# Side-chain changes in a minibinder against a VCBS repeat-containing protein

A loop glycine that offers its backbone for hydrogen bonding marks the site on the target, a VCBS repeat-containing protein from Bacteroidota. The binder is a helical miniprotein of 68 residues. All structures and binding effects described here are computed, not measured.

Target sequence: MRKIYHAGLYLLTLLCSLSAYSQGQVKMTNLDTSNLSKEIKFTGKIKTAVRWADRSGAHIVITTETGETKSENAPSDDCRDAALYAYHYIVHKDSTYLIWKVHDFIKACPVDIEANFIKNTFQVTDLNNDGVAEVWLMYKTACHGDVSPCDMKIIMYQGQQKYAMRGQNKVQISEKEFYGGDYKYDKAFADGPEEFLEFAKKLWNKNIMQTWGE

Starting binder: MSEEVRRAVEEYERLVDERVREVRNKEQKRELAKEARERRKELPREFGGGLFFYDLGYFAYERIRAAQ

Backbone model:
């Protein structure tokens, strides 16, 4: 009798702890892309695919990259294009809704091209605990034949509200000299919750350095 | 620019100029442009100061574009 009650108490305590652990955070999982609904449309090769649920329904975010493709109608035979996308869908009952789309690109680049999401920077948060997730995207674009910085962006959506931080990543030009790394942020960040801007600044600074071959 | 980086840059430039003289048609231009891009990926990129202001990509592009 008492041993059974102690076992029941441990199980209940464990369940309560798991419940408390999940509070105040967006609990997302990787989406199985082999079984996507036909209503989920995208261009390019999937880089990230996640889902979560909240009061507004089931959320899906997909990021994609096209890689380098041959430019059409370019001034040189060897010009390349590259693009990246992000899509936010909500699935409610039998309907699928596109909430927002990000599209950025380089066209007709005769030299080295980059259009990539930055590794390990995709996040879904609820920093102000209002039950509306913040979706964080960080990516770089460039057409450069040297070691000059890429254009770099943090784009965040909370619902349909866009927040943007834009600038250049940072390159090392000598043992102790660096170039780039500056940014500006939009009015949405300036007027929005301070924790959103603080998160963006930390994300930028943690991932500020240009990497090659990724 | 370190001597290692300088040597690598000079070898790259020499290769491009040598190969450009062998180009006879548009197909060969395209293949050389692709090779030039792939070889740039192997070059040192960390330091050298001069690499920031010295655009090897456009160096190769201009040489190959002018080949005929």
């Amino acid at each position: 009798m008492r041993k059974i009650y102690h076992a029941g108490l441990y199980l209940l305590t464990l369940l309560c702890s798991l419940s408390a652990y999940s509070q105040g955070q967006v609990k997302m999982t990787n989406l199985d892309t082999s079984n996507l609904s036909k209503e989920i449309k995208f261009t390019g090769k999937i880089k990230t695919a996640v889902r979560w649920a909240d009061r507004s329904g089931a959320h899906i975010v997909i990021t994609t990259e096209t890689g380098e493709t041959k430019s059409e109608n370019a001034p040189s035979d060897d010009c390349r294009d590259a693009a990246l996308y992000a899509y936010h869908y909500i699935v409610h009952k039998d309907s699928t809704y596109l909430i927002w789309k990000v599209h950025d690109f380089i066209k007709a680049c005769p030299v080295d091209i980059e259009a990539n999401f930055i590794k390990n920077t995709f996040q879904v948060t609820d920093l102000n605990n209002d039950g509306v997730a913040e979706v964080w995207l960080m990516y770089k674009t460039a057409c450069h034949g040297d070691v000059s910085p890429c254009d770099m962006k943090i784009i965040m959506y909370q619902g349909q509200q866009k927040y943007a931080m834009r600038g250049q990543n940072k390159v090392q030009i000598s043992e102790k000299e660096f170039y780039g790394g500056d940014y500006k942020y939009d009015k949405a960040f300036a007027d929005g919750p301070e924790e959103f801007l603080e998160f963006a600044k930390k994300l930028w600074n943690k991932n500020i350095m240009q990497t090659w071959g990724e | 620019m370190s001597e290692e980086v300088r040597r690598a840059v000079e070898e790259y430039e020499r290769l491009v100029d040598e190969r450009v003289r062998e180009v006879r048609n548009k197909e060969q231009k395209r293949e050389l442009a692709k090779e030039a891009r792939e070889r740039r990926k192997e070059l040192p990129r960390e330091f050298g100061g001069g690499l920031f202001f010295y655009d090897l990509g456009y160096f190769a592009y201009e040489r190959i574009r002018a080949a005929q």

That glycine, target G145, initially pairs with the backbone of G57 in binder helix 3. From helix 2, R37 and R40 form salt bridges with target D78 and D112, respectively. Between these helices, binder F52 rests against target V147, S148, I173 and Y179. Each step is compared with the working design, the best one up to that point.

## Step 1: G57I

G57I is predicted to weaken binding greatly and is not kept. The helix 3 glycine makes a backbone hydrogen bond with target G145, whereas the isoleucine variant cannot be placed reliably. A branched side chain probably obstructs the close approach of the two backbones.

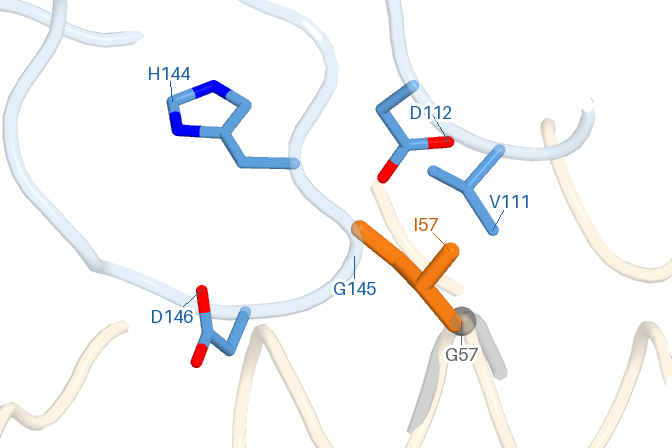
G57I laid onto the earlier pose, with the old residue gray, the new one orange, and target V111, D112, H144, G145 and D146 blue. Throughout, dashed lines are the polar contacts of just the one model drawn; the description keeps to bonds found in a majority of the models.

## Step 2: D55Y

The D55Y variant is expected to be a weaker binder, so aspartate stays. This binder loop residue lies against target G145, near the like-charged D146. Tyrosine removes that possible repulsion but yields no dependable pose, suggesting that a large ring fits poorly here.

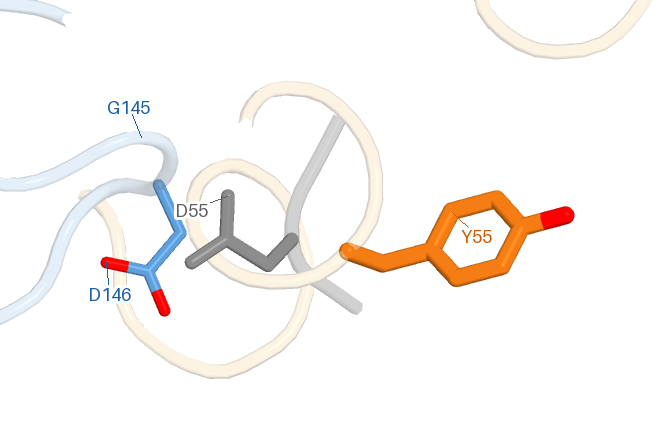
D55Y laid onto the earlier pose, beside target G145 and D146.

## Step 3: R37K

R37K is expected to reduce affinity and is dropped. The helix 2 arginine forms a salt bridge with target D78, despite the positive R80 nearby. Lysine preserves the charge, yet the binder's placement becomes uncertain. Arginine's longer reach and broader hydrogen-bonding group may suit the aspartate better.

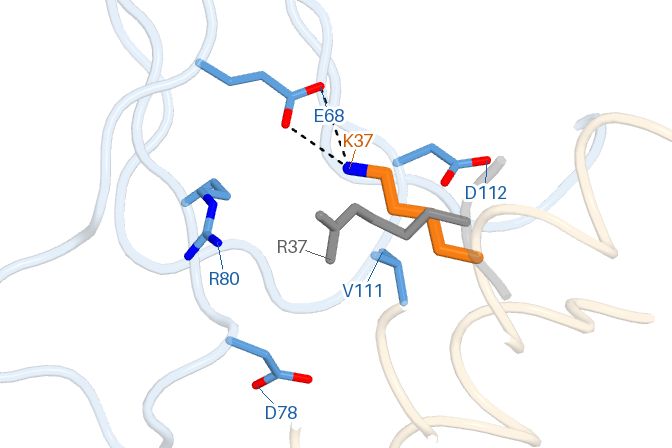
R37K with target E68, D78, R80, V111 and D112.

## Step 4: A36L

A36L is predicted to strengthen binding and enters the working design. Neither alanine nor leucine at this helix 2 position makes lasting contact with the target. Elsewhere, binder L56 gains a backbone hydrogen bond with target G145. The benefit therefore seems indirect, perhaps arising from how the binder's helices settle together.

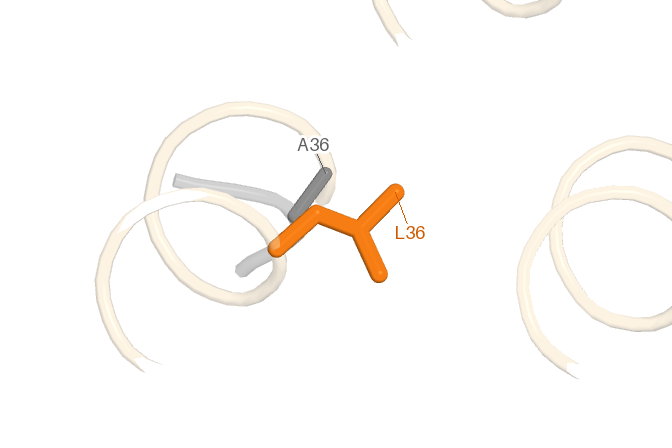
A36L, with no target residue near enough to draw.

## Step 5: Y58I

With Y58I, the design is expected to be a weaker binder, and tyrosine is retained. The helix 3 tyrosine leans on target V111 and G145, while no reliable arrangement emerges for isoleucine. Branching next to the backbone may suit this surface, or the helix itself, poorly.

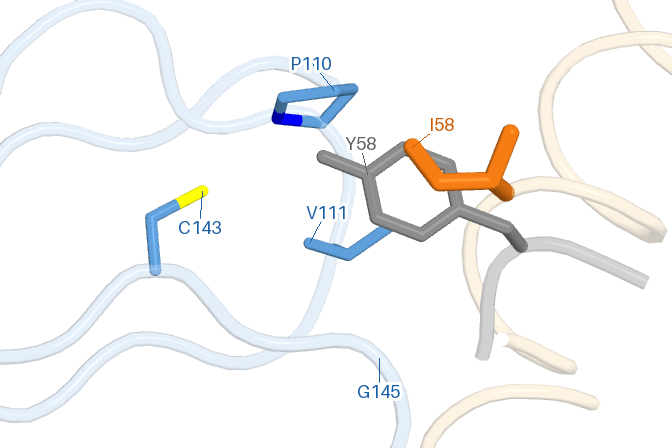
Y58I with target P110, V111, C143 and G145.

## Step 6: Y58D

Y58D is expected to reduce affinity sharply and is discarded. Tyrosine's contact with target V111 and G145 again gives way to an uncertain pose. A short, charged side chain probably covers this largely nonpolar patch even less well than isoleucine, and would be costly to bury.

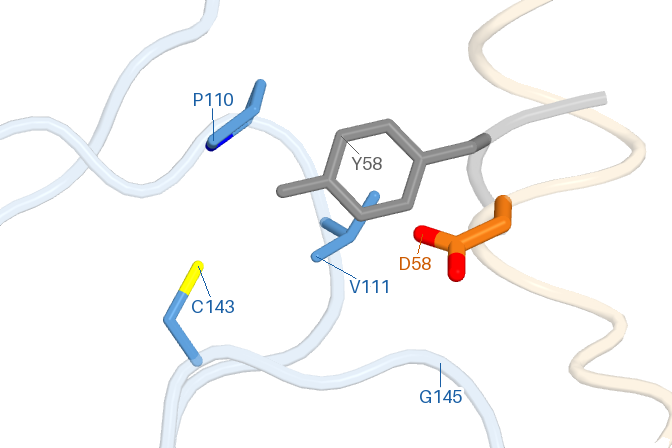
Y58D with target P110, V111, C143 and G145.

## Step 7: R37L

R37L is predicted to weaken binding substantially, so arginine remains. Leucine cannot reproduce arginine's salt bridge with target D78, and the complex is no longer modelled with confidence. The loss exceeds that with lysine, suggesting that positive charge is valuable here even beside target R80.

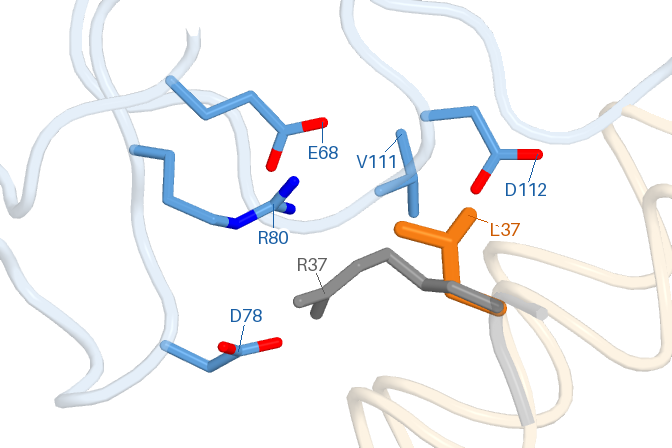
R37L laid onto the earlier pose, with target E68, D78, R80, V111 and D112.

## Step 8: G50W

G50W is expected to enhance affinity and is carried forward alongside A36L. This loop position has no persistent target contact before or after the change. However, binder F52 now reaches target P149, and binder D55 gains a hydrogen bond to the backbone of target G145 and contact with D146. Binder R30 also loses its proximity to the like-charged target K70. Replacing a flexible glycine may steady the loop.

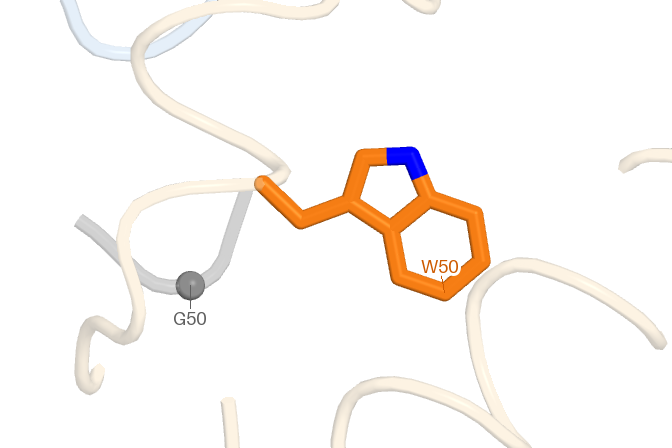
G50W with the old binder laid onto the new pose and no target residue near enough to draw.

## Step 9: P44R

The P44R variant is expected to be a much stronger binder and becomes the working design. Proline at this helix 2 position makes no steady target contact. Arginine forms a salt bridge with target D112, lies against V147 and hydrogen-bonds to the backbones of G145 and D146.

Other contacts shift too: binder W50 meets target S174 and E175, and binder R45 moves from target W212 to G213. Binder F47 and F52 lose touch with target Q172 and P149, respectively. The new charge pairing plausibly contributes to the gain, as may removing a proline from a helix.

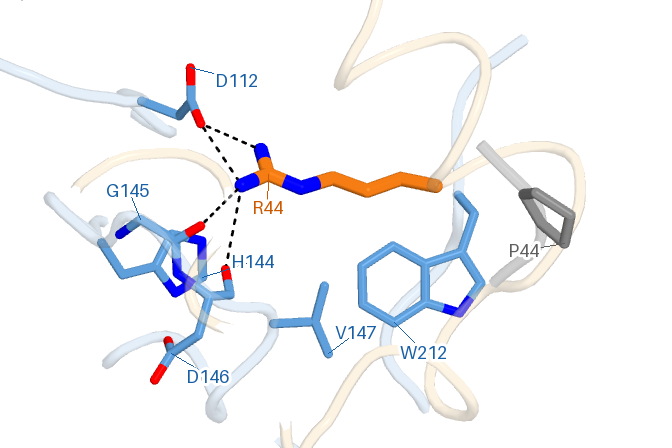
P44R with the old binder laid onto the new pose, showing target D112, H144, G145, D146, V147 and W212.

## Step 10: Y61F

Y61F leaves predicted binding about the same and is not adopted. Either ring at this helix 3 position rests on target P110, and phenylalanine also touches S76. Binder R30 and A33 lose their respective contacts with target D77 and D78. On balance, the tyrosine hydroxyl appears dispensable.

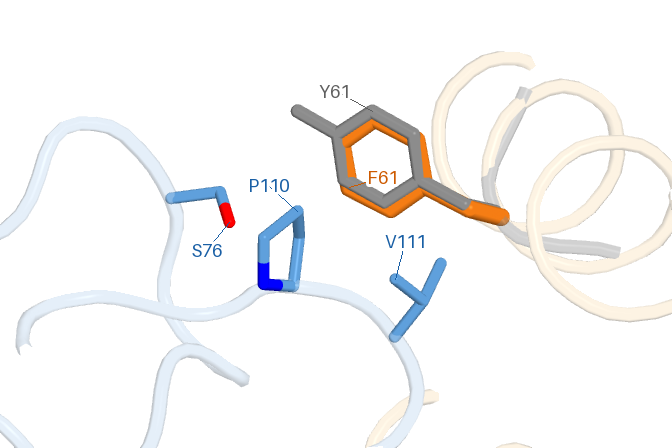
Y61F with target S76, P110 and V111.

## Step 11: W50K

Expected affinity is essentially unchanged by W50K, and tryptophan stays. In the binder loop, tryptophan covers target S174 and E175, whereas lysine only grazes Q172 and I173. Among other shifts, binder F53 gains contact with target I173, while binder F52 loses target S148. The tolerance suggests that replacing glycine matters more than tryptophan's particular contacts.

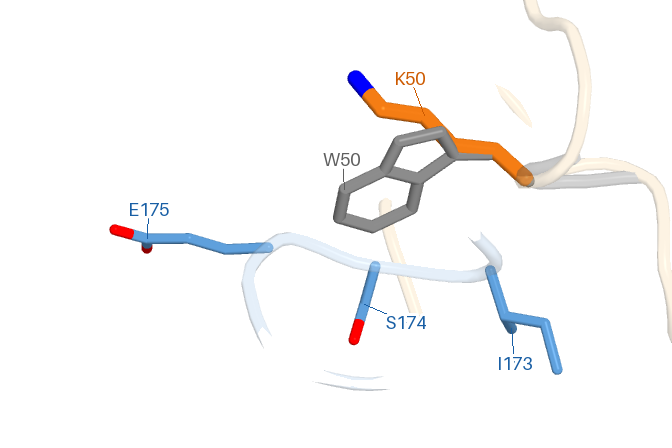
W50K with target I173, S174 and E175.

## Step 12: R45I

R45I is predicted to have little effect on binding and is set aside. The helix 2 arginine touches target G213, and isoleucine touches both W212 and G213. Arginine has no salt bridge to lose here, which may explain why a nonpolar side chain serves about as well.

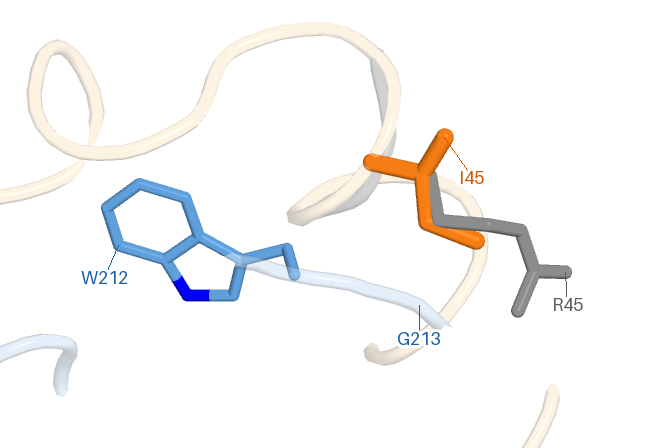
R45I with target W212 and G213.

## Step 13: G49W

G49W is predicted to weaken binding severely and is rejected. The binder loop glycine only brushes the target. Tryptophan hydrogen-bonds to target Q172 and lies along Q172 through E175, but binder W50 loses its contact with target S174 and E175, and binder R30 loses its salt bridge with target D77. The added contacts evidently do not compensate, perhaps because the loop needs glycine's small size or backbone freedom.

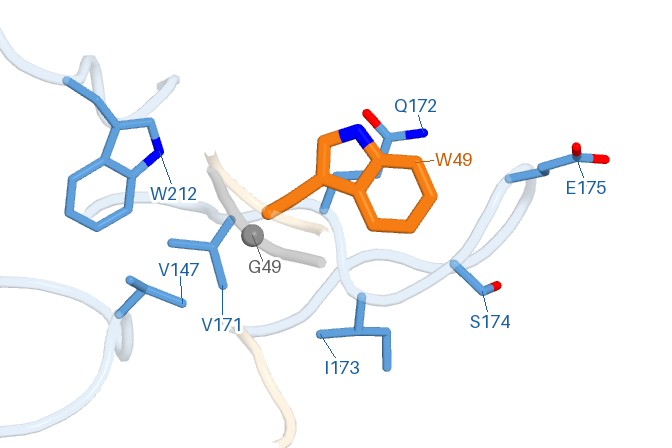
G49W with target V147, V171, Q172, I173, S174, E175 and W212.

## Step 14: R44K

The R44K variant is expected to bind about equally well, and arginine is kept. Lysine preserves the salt bridge with target D112 and the contact with V147, and adds contact with W212. It lacks arginine's hydrogen bonds to the backbones of target G145 and D146, so a long, positive side chain appears sufficient.

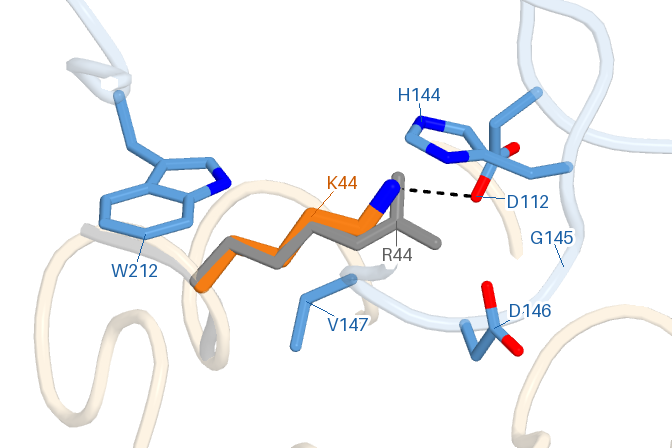
R44K with target D112, H144, G145, D146, V147 and W212.

## Step 15: Y58L

Y58L makes little difference to predicted affinity and is not taken up. Tyrosine sits against target P110, V111 and G145, while leucine only skims the latter two. The reduced contact does not explain the neutral result. Leucine may suit the helix better than isoleucine or aspartate, although those were tried before G50W and P44R, which could make the interface more forgiving.

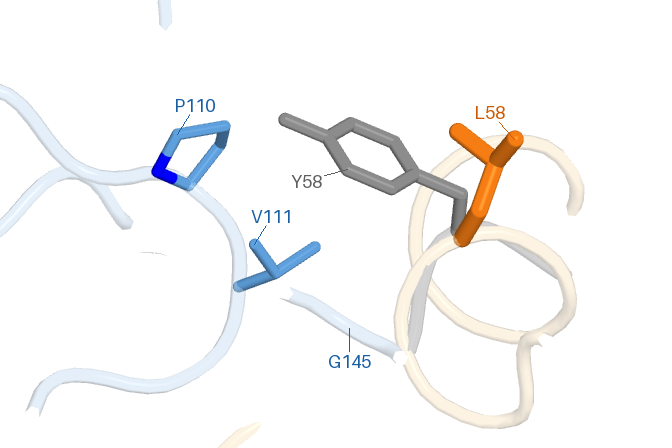
Y58L with target P110, V111 and G145.

## The best design and what the target favors

The best design carries A36L+P44R+G50W. It has a confidently modelled interface and is expected to be a much stronger binder than the starting design.

Final binder: MSEEVRRAVEEYERLVDERVREVRNKEQKRELAKELRERRKELRREFGGWLFFYDLGYFAYERIRAAQ

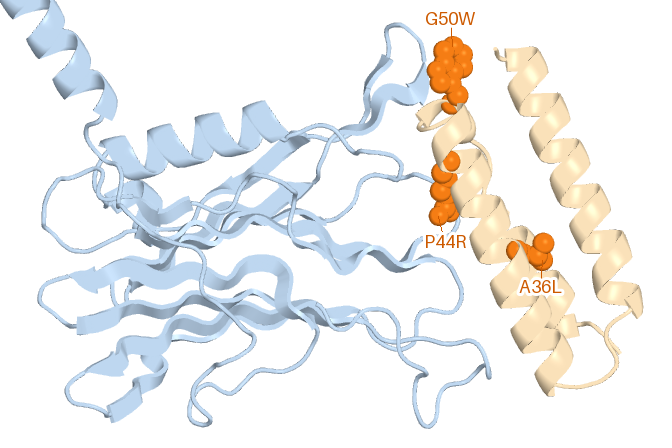
The final complex, with the target pale blue, the binder pale orange and the side chains of A36L+P44R+G50W as orange spheres.

The predictions favor long, positive side chains on binder helix 2 facing the target's aspartates: arginine at 37 for D78, and arginine or lysine at 44 for D112. They also favor glycine at binder position 57, where the backbones of L56 and G57 meet target G145. Binder R30 and R40 add salt bridges and F52 supplies hydrophobic packing, though none of these was varied.

Supporting binder positions favor leucine over alanine at 36, tryptophan or lysine at 50, tyrosine or leucine at 58, and tyrosine or phenylalanine at 61. Position 45 accepts arginine or isoleucine. The predictions argue against bulky replacements for binder G49, D55 and G57, against lysine and especially leucine at 37, and against isoleucine and especially aspartate at 58.